Researcher: The target is the phage ABA sandwich domain-containing protein from Janthinobacterium.

Target sequence: MKNHENKIAANKRLAELLGWTNIAEVGGALVGTPPAGAAESRGQALVPDWMSDWAAAGLLVVEHRVDLEWSHDGQDVVAIINRSDMYGKFPVLLGDFSTPDEAARAAVVRAVTELVGCS

Starting nanobody, numbered sequentially: EVQLVESGGGLVQPGGSLRLSCAASGFTFSEYVMSWVRQAPGKGLEWVATISMTGHLMYYVDSVKGRFTISRDNAKKSLYLQMNSLRAEDTAVYYCARTKSKRLKKMSPSDIDHRGQGTLVTVSS

Backbone model:
């Protein structure tokens, strides 16, 4: 599978879980109807590109208090959820991504996607 | 037919460790949230820990945090509970439990649709 297709699928899944609807790919980006209560009009908006954009992924890190840990063997980056009653580790192989930045954002998106999907 | 078979229980001194295992069969293991529950002598069923379908998120009762670790191996259809720093109040029959819900939460008896026969853990000097 191409890396672009993987990024689109990951962003789309998280958007769906967050309540975005009518999601479509337009020119390599995702557009959709934002979730209710987002103070947006009923029109289309760009889905945040969490997989490619630190400004977007950084908001996930802060909102969900995601830690990042780099494995001793240099093969993984690990997103960590560590809250009072909940714990999780989400490793991502650095070798599956073009850059460490992409791997780290992927780890964050995987952690947040599972956290939101389990709520 | 759904089967859950626990093992690994035994007699251990306070401060000791045990590892419980649960072998699952008769259903698609990776599609279920799984839990450990326990029943102390003369008491009702108490939820201990729950793990997500992927094994990446875990939720524990307060009394076992930092001492117990729930894990799963979906390829081997197995659920585990590593129990460290055991205390007398951990004495109970421990059950591997399959839940109806896909949500990660504190489980009640009504959330459990199958459990095994249990494995006895006795913590005593």

Modeller: Every structure and binding outcome here is computed rather than measured.

Researcher: The first variant combines His56Asn, Leu57Lys and Arg103Val. Binder His56 pairs backbones with target Lys89 and touches Phe90. Binder Leu57 nestles among target Ile81, Met86, Phe90, Glu114, Leu115 and Cys118, while binder Arg103 grazes target Cys118 and Ser119. Should I worry about binding?

Modeller: Yes, it is predicted to worsen, so the starting design remains the incumbent, our best so far. No reliable binding arrangement emerges. Putting a charged lysine into a largely hydrophobic patch is a likely cause, though any of the mutations could contribute.

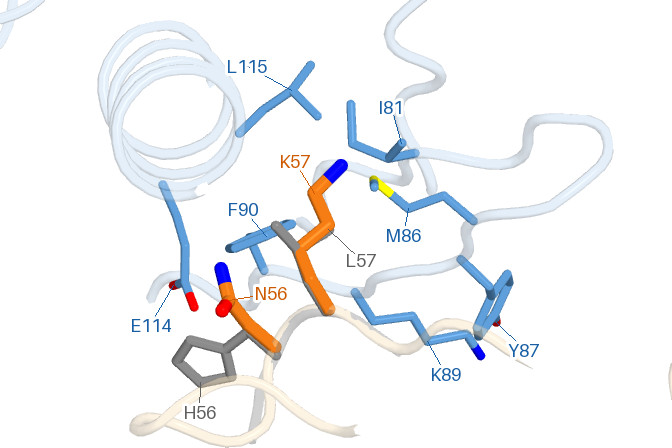
Leu57Lys and His56Asn overlaid on the earlier pose near target Met86, Lys89 and Phe90, with old side chains gray, new ones orange and target residues blue. Dashes in these pictures mark polar contacts in a single prediction; the description keeps to bonds found in a majority of the models.

Researcher: Does His56Leu alone enhance binding, replacing the histidine beside target Lys89 and Phe90?

Modeller: No, predicted binding is essentially unaltered, and the incumbent stays. Leucine still touches target Phe90 but loses the backbone hydrogen bond to Lys89. Hydrophobic contact may be enough here.

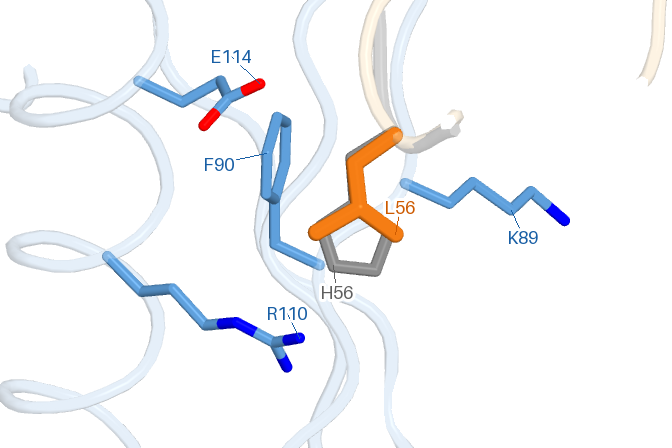
His56Leu beside target Lys89 and Phe90.

Researcher: Binder Ser52 hydrogen-bonds to Glu114 on the target's helix. Which direction does binding move with Ser52Thr?

Modeller: The prediction stays flat, so serine remains. Threonine keeps the bond and rests against target Glu114 and Cys118. Binder His56 also gains a hydrogen bond to target Arg110, and binder Leu104 gains packing against target Cys118. These extra contacts bring no evident benefit.

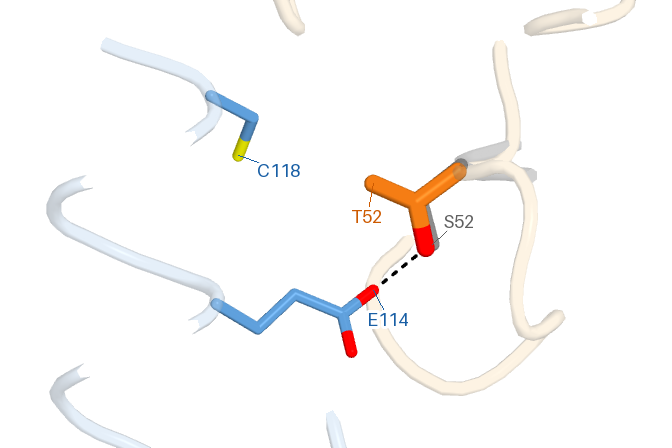
Ser52Thr beside target Glu114 and Cys118.

Researcher: Binder Ser52 bonds to target Glu114, while binder His56 and Leu104 make backbone hydrogen bonds with target Lys89 and Cys118, respectively. Do Ser52Asn, His56Asp and Leu104Phe together strengthen or weaken binding?

Modeller: They are predicted to weaken it and are dropped. The binder's placement becomes uncertain, so contacts cannot explain why. Aspartate might be repelled by target Glu114, and asparagine might fit poorly where a small hydroxyl group serves.

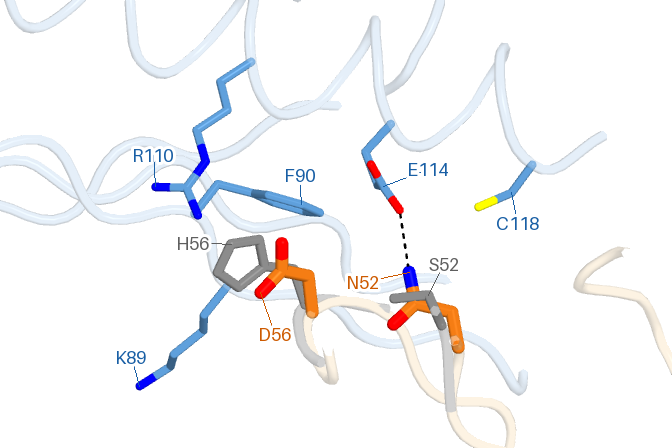
His56Asp and Ser52Asn near target Lys89, Phe90 and Glu114.

Researcher: Tell me whether Leu57Thr, Arg103Asn and Leu104Val affect binding. Binder Leu57 fills the hydrophobic patch, while binder Arg103 and Leu104 sit by target Cys118.

Modeller: They seem to: predicted binding weakens sharply, and the incumbent stands. There is no dependable pose to inspect. Threonine is smaller and more polar than leucine and may cover the patch poorly, but its effect is not isolated.

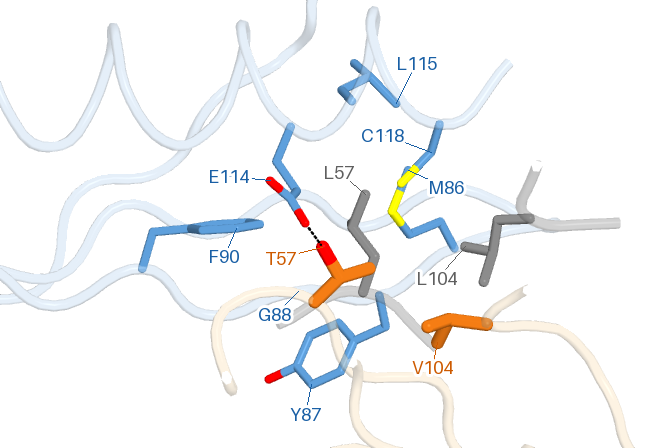
Leu57Thr and Leu104Val near target Met86, Phe90 and Cys118.

Researcher: I'm worried His56Tyr might disturb the histidine's contacts with target Lys89 and Phe90. Should I be?

Modeller: No, it seems to leave predicted binding alone, so the incumbent is unchanged. Tyrosine preserves both the backbone bond and the packing. With leucine also tolerated, this position apparently accepts several side chains that can lie against target Phe90.

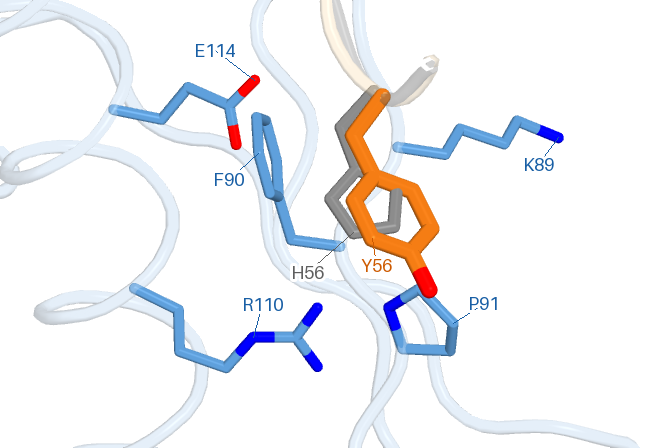
His56Tyr beside target Lys89, Phe90 and Pro91.

Researcher: Binder Thr54 and Tyr59 touch and hydrogen-bond to target Glu114 and Asp85, respectively, and binder Leu57 occupies the patch. Is binding enhanced by Thr54Arg, Leu57Ile and Tyr59Asp?

Modeller: No, it is greatly diminished in the prediction, and none is kept. The complex has no well-defined arrangement. Aspartate could repel target Asp85, arginine could crowd a small site, and isoleucine branches differently from leucine, but their effects cannot be separated.

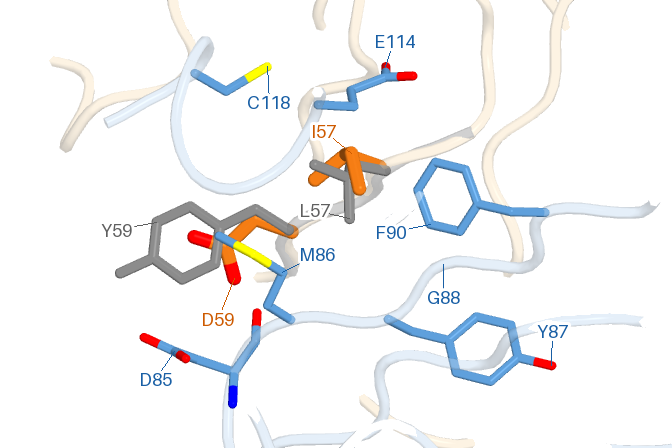
Leu57Ile and Tyr59Asp overlaid on the earlier pose near target Asp85, Met86 and Phe90.

Researcher: Which way does binding move with Leu57Gly alone? That leucine reaches both the target's strands, at Ile81, Met86 and Phe90, and its helix, at Glu114, Leu115 and Cys118.

Modeller: Steeply downward in the prediction, so leucine stays. The binder can no longer be placed reliably. Glycine removes the side chain and loosens the backbone, which suggests that this CDR2 leucine anchors the interface.

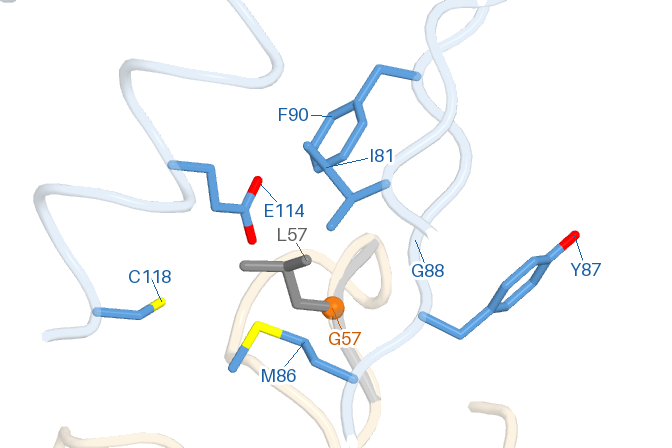
Leu57Gly overlaid on the earlier pose near target Ile81, Met86, Phe90 and Cys118.

Researcher: Binder Tyr59 lies against Asp85 in a target loop and hydrogen-bonds to it. Is Tyr59Trp predicted to strengthen or weaken binding?

Modeller: It is predicted to strengthen it, and this variant becomes the incumbent. Tryptophan rests against target Asp85 without that hydrogen bond, and binder Lys65 loses its contact there. Meanwhile, binder Lys105 gains a salt bridge to target Asp85, and binder Leu104 settles against target Cys118. The larger ring may help seat CDR3, the loop carrying both residues.

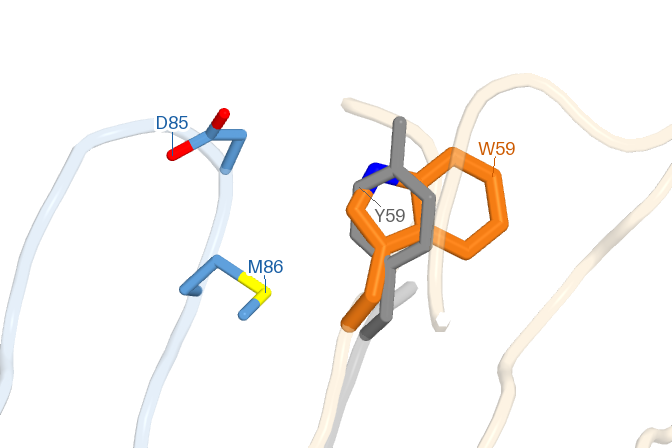
Tyr59Trp beside target Asp85 and Met86.

Researcher: Tell me whether Leu57Tyr, Leu104Ser and Lys105Tyr change binding. Binder Leu57 sits in the patch, binder Leu104 touches target Met86 and Cys118, and binder Lys105 pairs with target Asp85.

Modeller: They appear to: modelled binding is far weaker, so the incumbent holds. No trustworthy pose results. Tyrosine may be too bulky for the patch, while the other mutations remove a hydrophobic side chain and a positive charge.

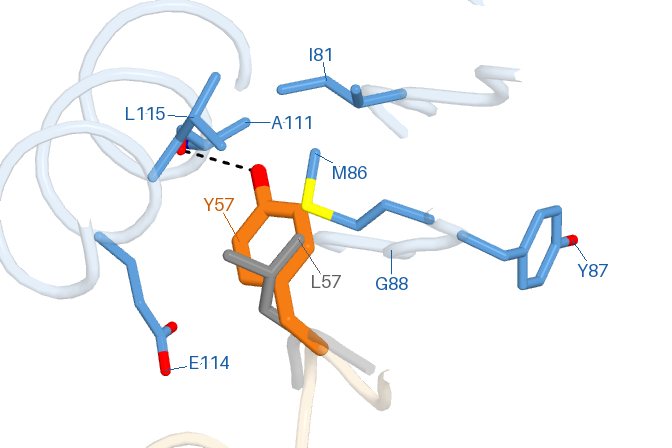
Leu57Tyr among target Ile81, Met86, Glu114 and Leu115.

Researcher: Should I worry about combining His56Leu, Lys106Pro and Met107Lys? Binder His56 contacts target Lys89 and Phe90, while binder Lys106 and Met107 make no lasting target contact.

Modeller: No, binding is predicted to improve, and all three join the incumbent. Binder Leu56 touches target Phe90 without the backbone bond to Lys89, and neither new CDR3 residue steadily meets the target. Binder Tyr60 gains a backbone bond with target Asp85, while binder Leu57 loses touch with target Met86. Since His56Leu alone is neutral in the starting design, a CDR3 shaped by proline might contribute, but the contacts do not settle it.

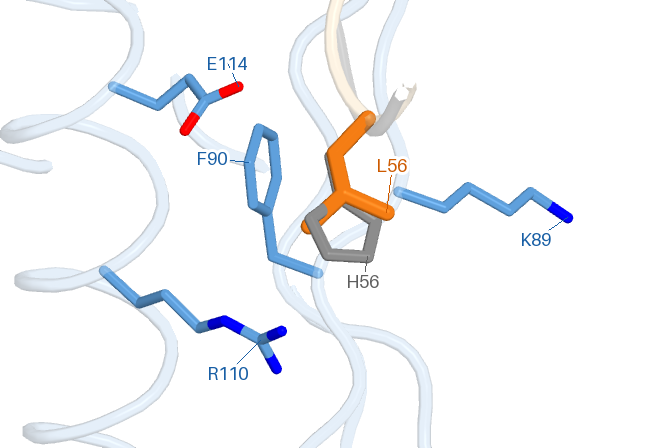
His56Leu near target Lys89, Phe90 and Arg110.

Researcher: Binder Ser52 bonds to target Glu114, binder Leu56 touches target Phe90, and binder Leu104 holds target Cys118 through packing and a backbone bond. Do Ser52Val, Leu56Ile and Leu104Thr enhance binding?

Modeller: No, predicted binding is much diminished, and the variant is set aside. Its docking is uncertain. Valine lacks serine's hydroxyl, and all three replacements branch close to the backbone, which might distort the loops.

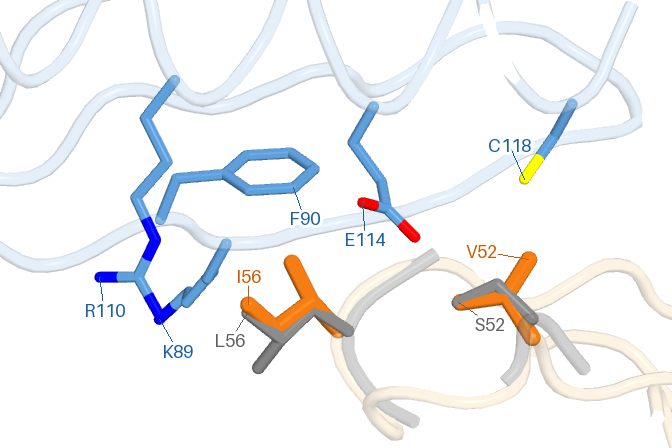
Leu56Ile and Ser52Val near target Phe90, Glu114 and Cys118.

Researcher: Binder Lys105 forms the salt bridge to target Asp85. Where does binding go with Lys105His?

Modeller: Far downward, as modelled, so the incumbent keeps lysine. Histidine makes no persistent target contact. Being shorter and mostly uncharged at neutral pH, it probably cannot sustain the bridge.

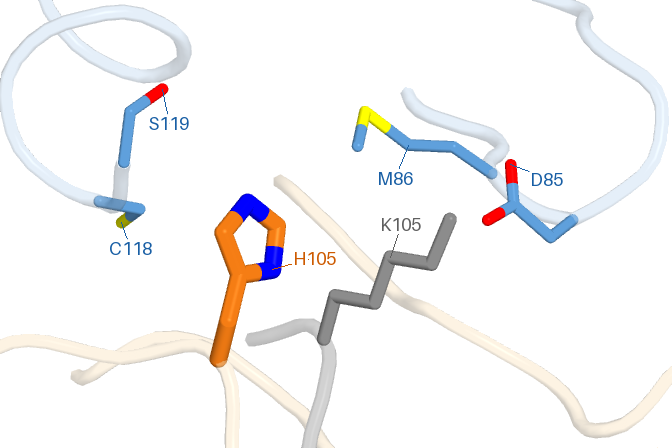
Lys105His near target Asp85, Met86 and Cys118.

Researcher: Do Thr54Ser, Ser101Thr and Lys105Arg strengthen or weaken binding? Binder Thr54 touches and bonds to target Glu114, binder Ser101 has no regular target partner, and binder Lys105 bridges to target Asp85.

Modeller: They are predicted to strengthen it, giving a new incumbent. Binder Ser54 keeps the hydrogen bond without the packing, and binder Thr101 makes no stable contact. Binder Arg105 retains the bridge and adds packing against target Met86, despite approaching the target's positively charged Arg83. Arginine's reach may help, though no single mutation can take the credit.

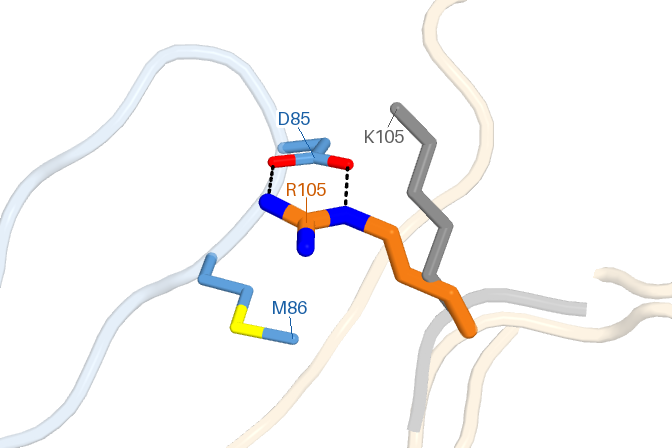
Lys105Arg beside target Asp85 and Met86.

Researcher: Tell me whether Leu56Asp, Leu57Val and Arg103Gln affect binding. Binder Leu56 lies against target Phe90, binder Leu57 fills the patch, and binder Arg103 brushes target Cys118 and Ser119.

Modeller: They seem to: predicted binding falls markedly, and the incumbent stays. No convincing pose emerges. A charge beside target Phe90 and a shorter anchor could both undermine hydrophobic packing.

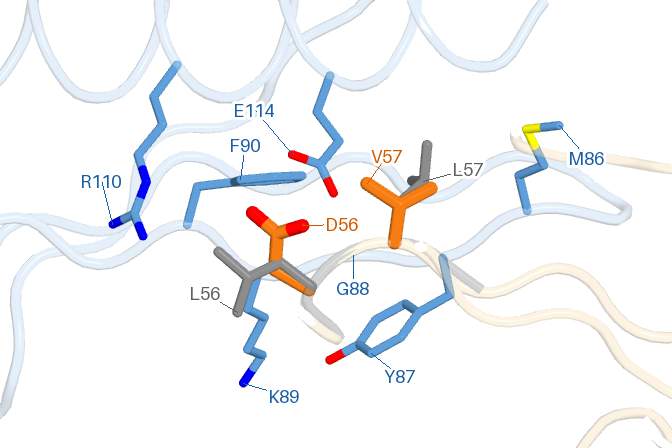
Leu57Val and Leu56Asp overlaid on the earlier pose near target Met86, Phe90 and Glu114.

Researcher: Which design is best overall?

Modeller: The incumbent carrying Thr54Ser, His56Leu, Tyr59Trp, Ser101Thr, Lys105Arg, Lys106Pro and Met107Lys. It is predicted to bind far better than the start, with a confidently modelled interface.

Its sequence: EVQLVESGGGLVQPGGSLRLSCAASGFTFSEYVMSWVRQAPGKGLEWVATISMSGLLMWYVDSVKGRFTISRDNAKKSLYLQMNSLRAEDTAVYYCARTKTKRLRPKSPSDIDHRGQGTLVTVSS

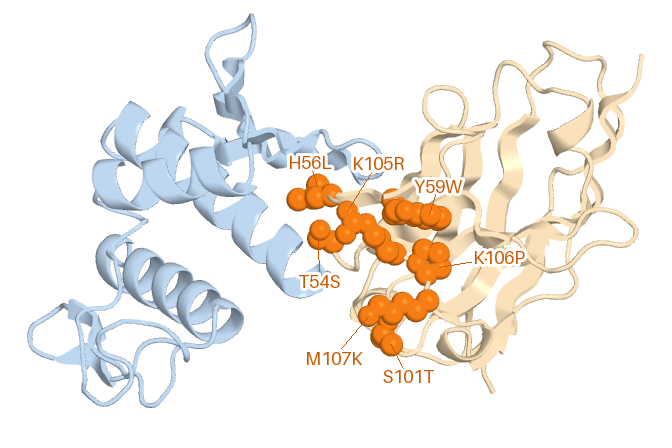
The final complex, with the target pale blue, the binder pale orange and side chains that differ from the start as orange spheres.

Researcher: What does this target want from a binder?

Modeller: The predictions favor leucine at binder position 57, between the target's strands and helix. Every variant replacing it fares worse, although only glycine is tried alone. Nearby, binder Met58 and Tyr60 pair backbones with target Tyr87 and Asp85.

Around target Asp85, they favor tryptophan at binder position 59, which also hydrogen-bonds to it in the final model, and a long, positive side chain at 105. Small hydroxyl-bearing residues at binder positions 52 and 54 suit target Glu114, and binder Leu104 covers target Met86 and Cys118, though the evidence against alternatives comes from combined mutations. Binder position 56 accepts histidine, tyrosine or leucine against target Phe90.

The predictions argue most clearly against stripping the binder's side chain at 57 or losing its salt bridge at 105, and more tentatively against aspartate at 56 or 59.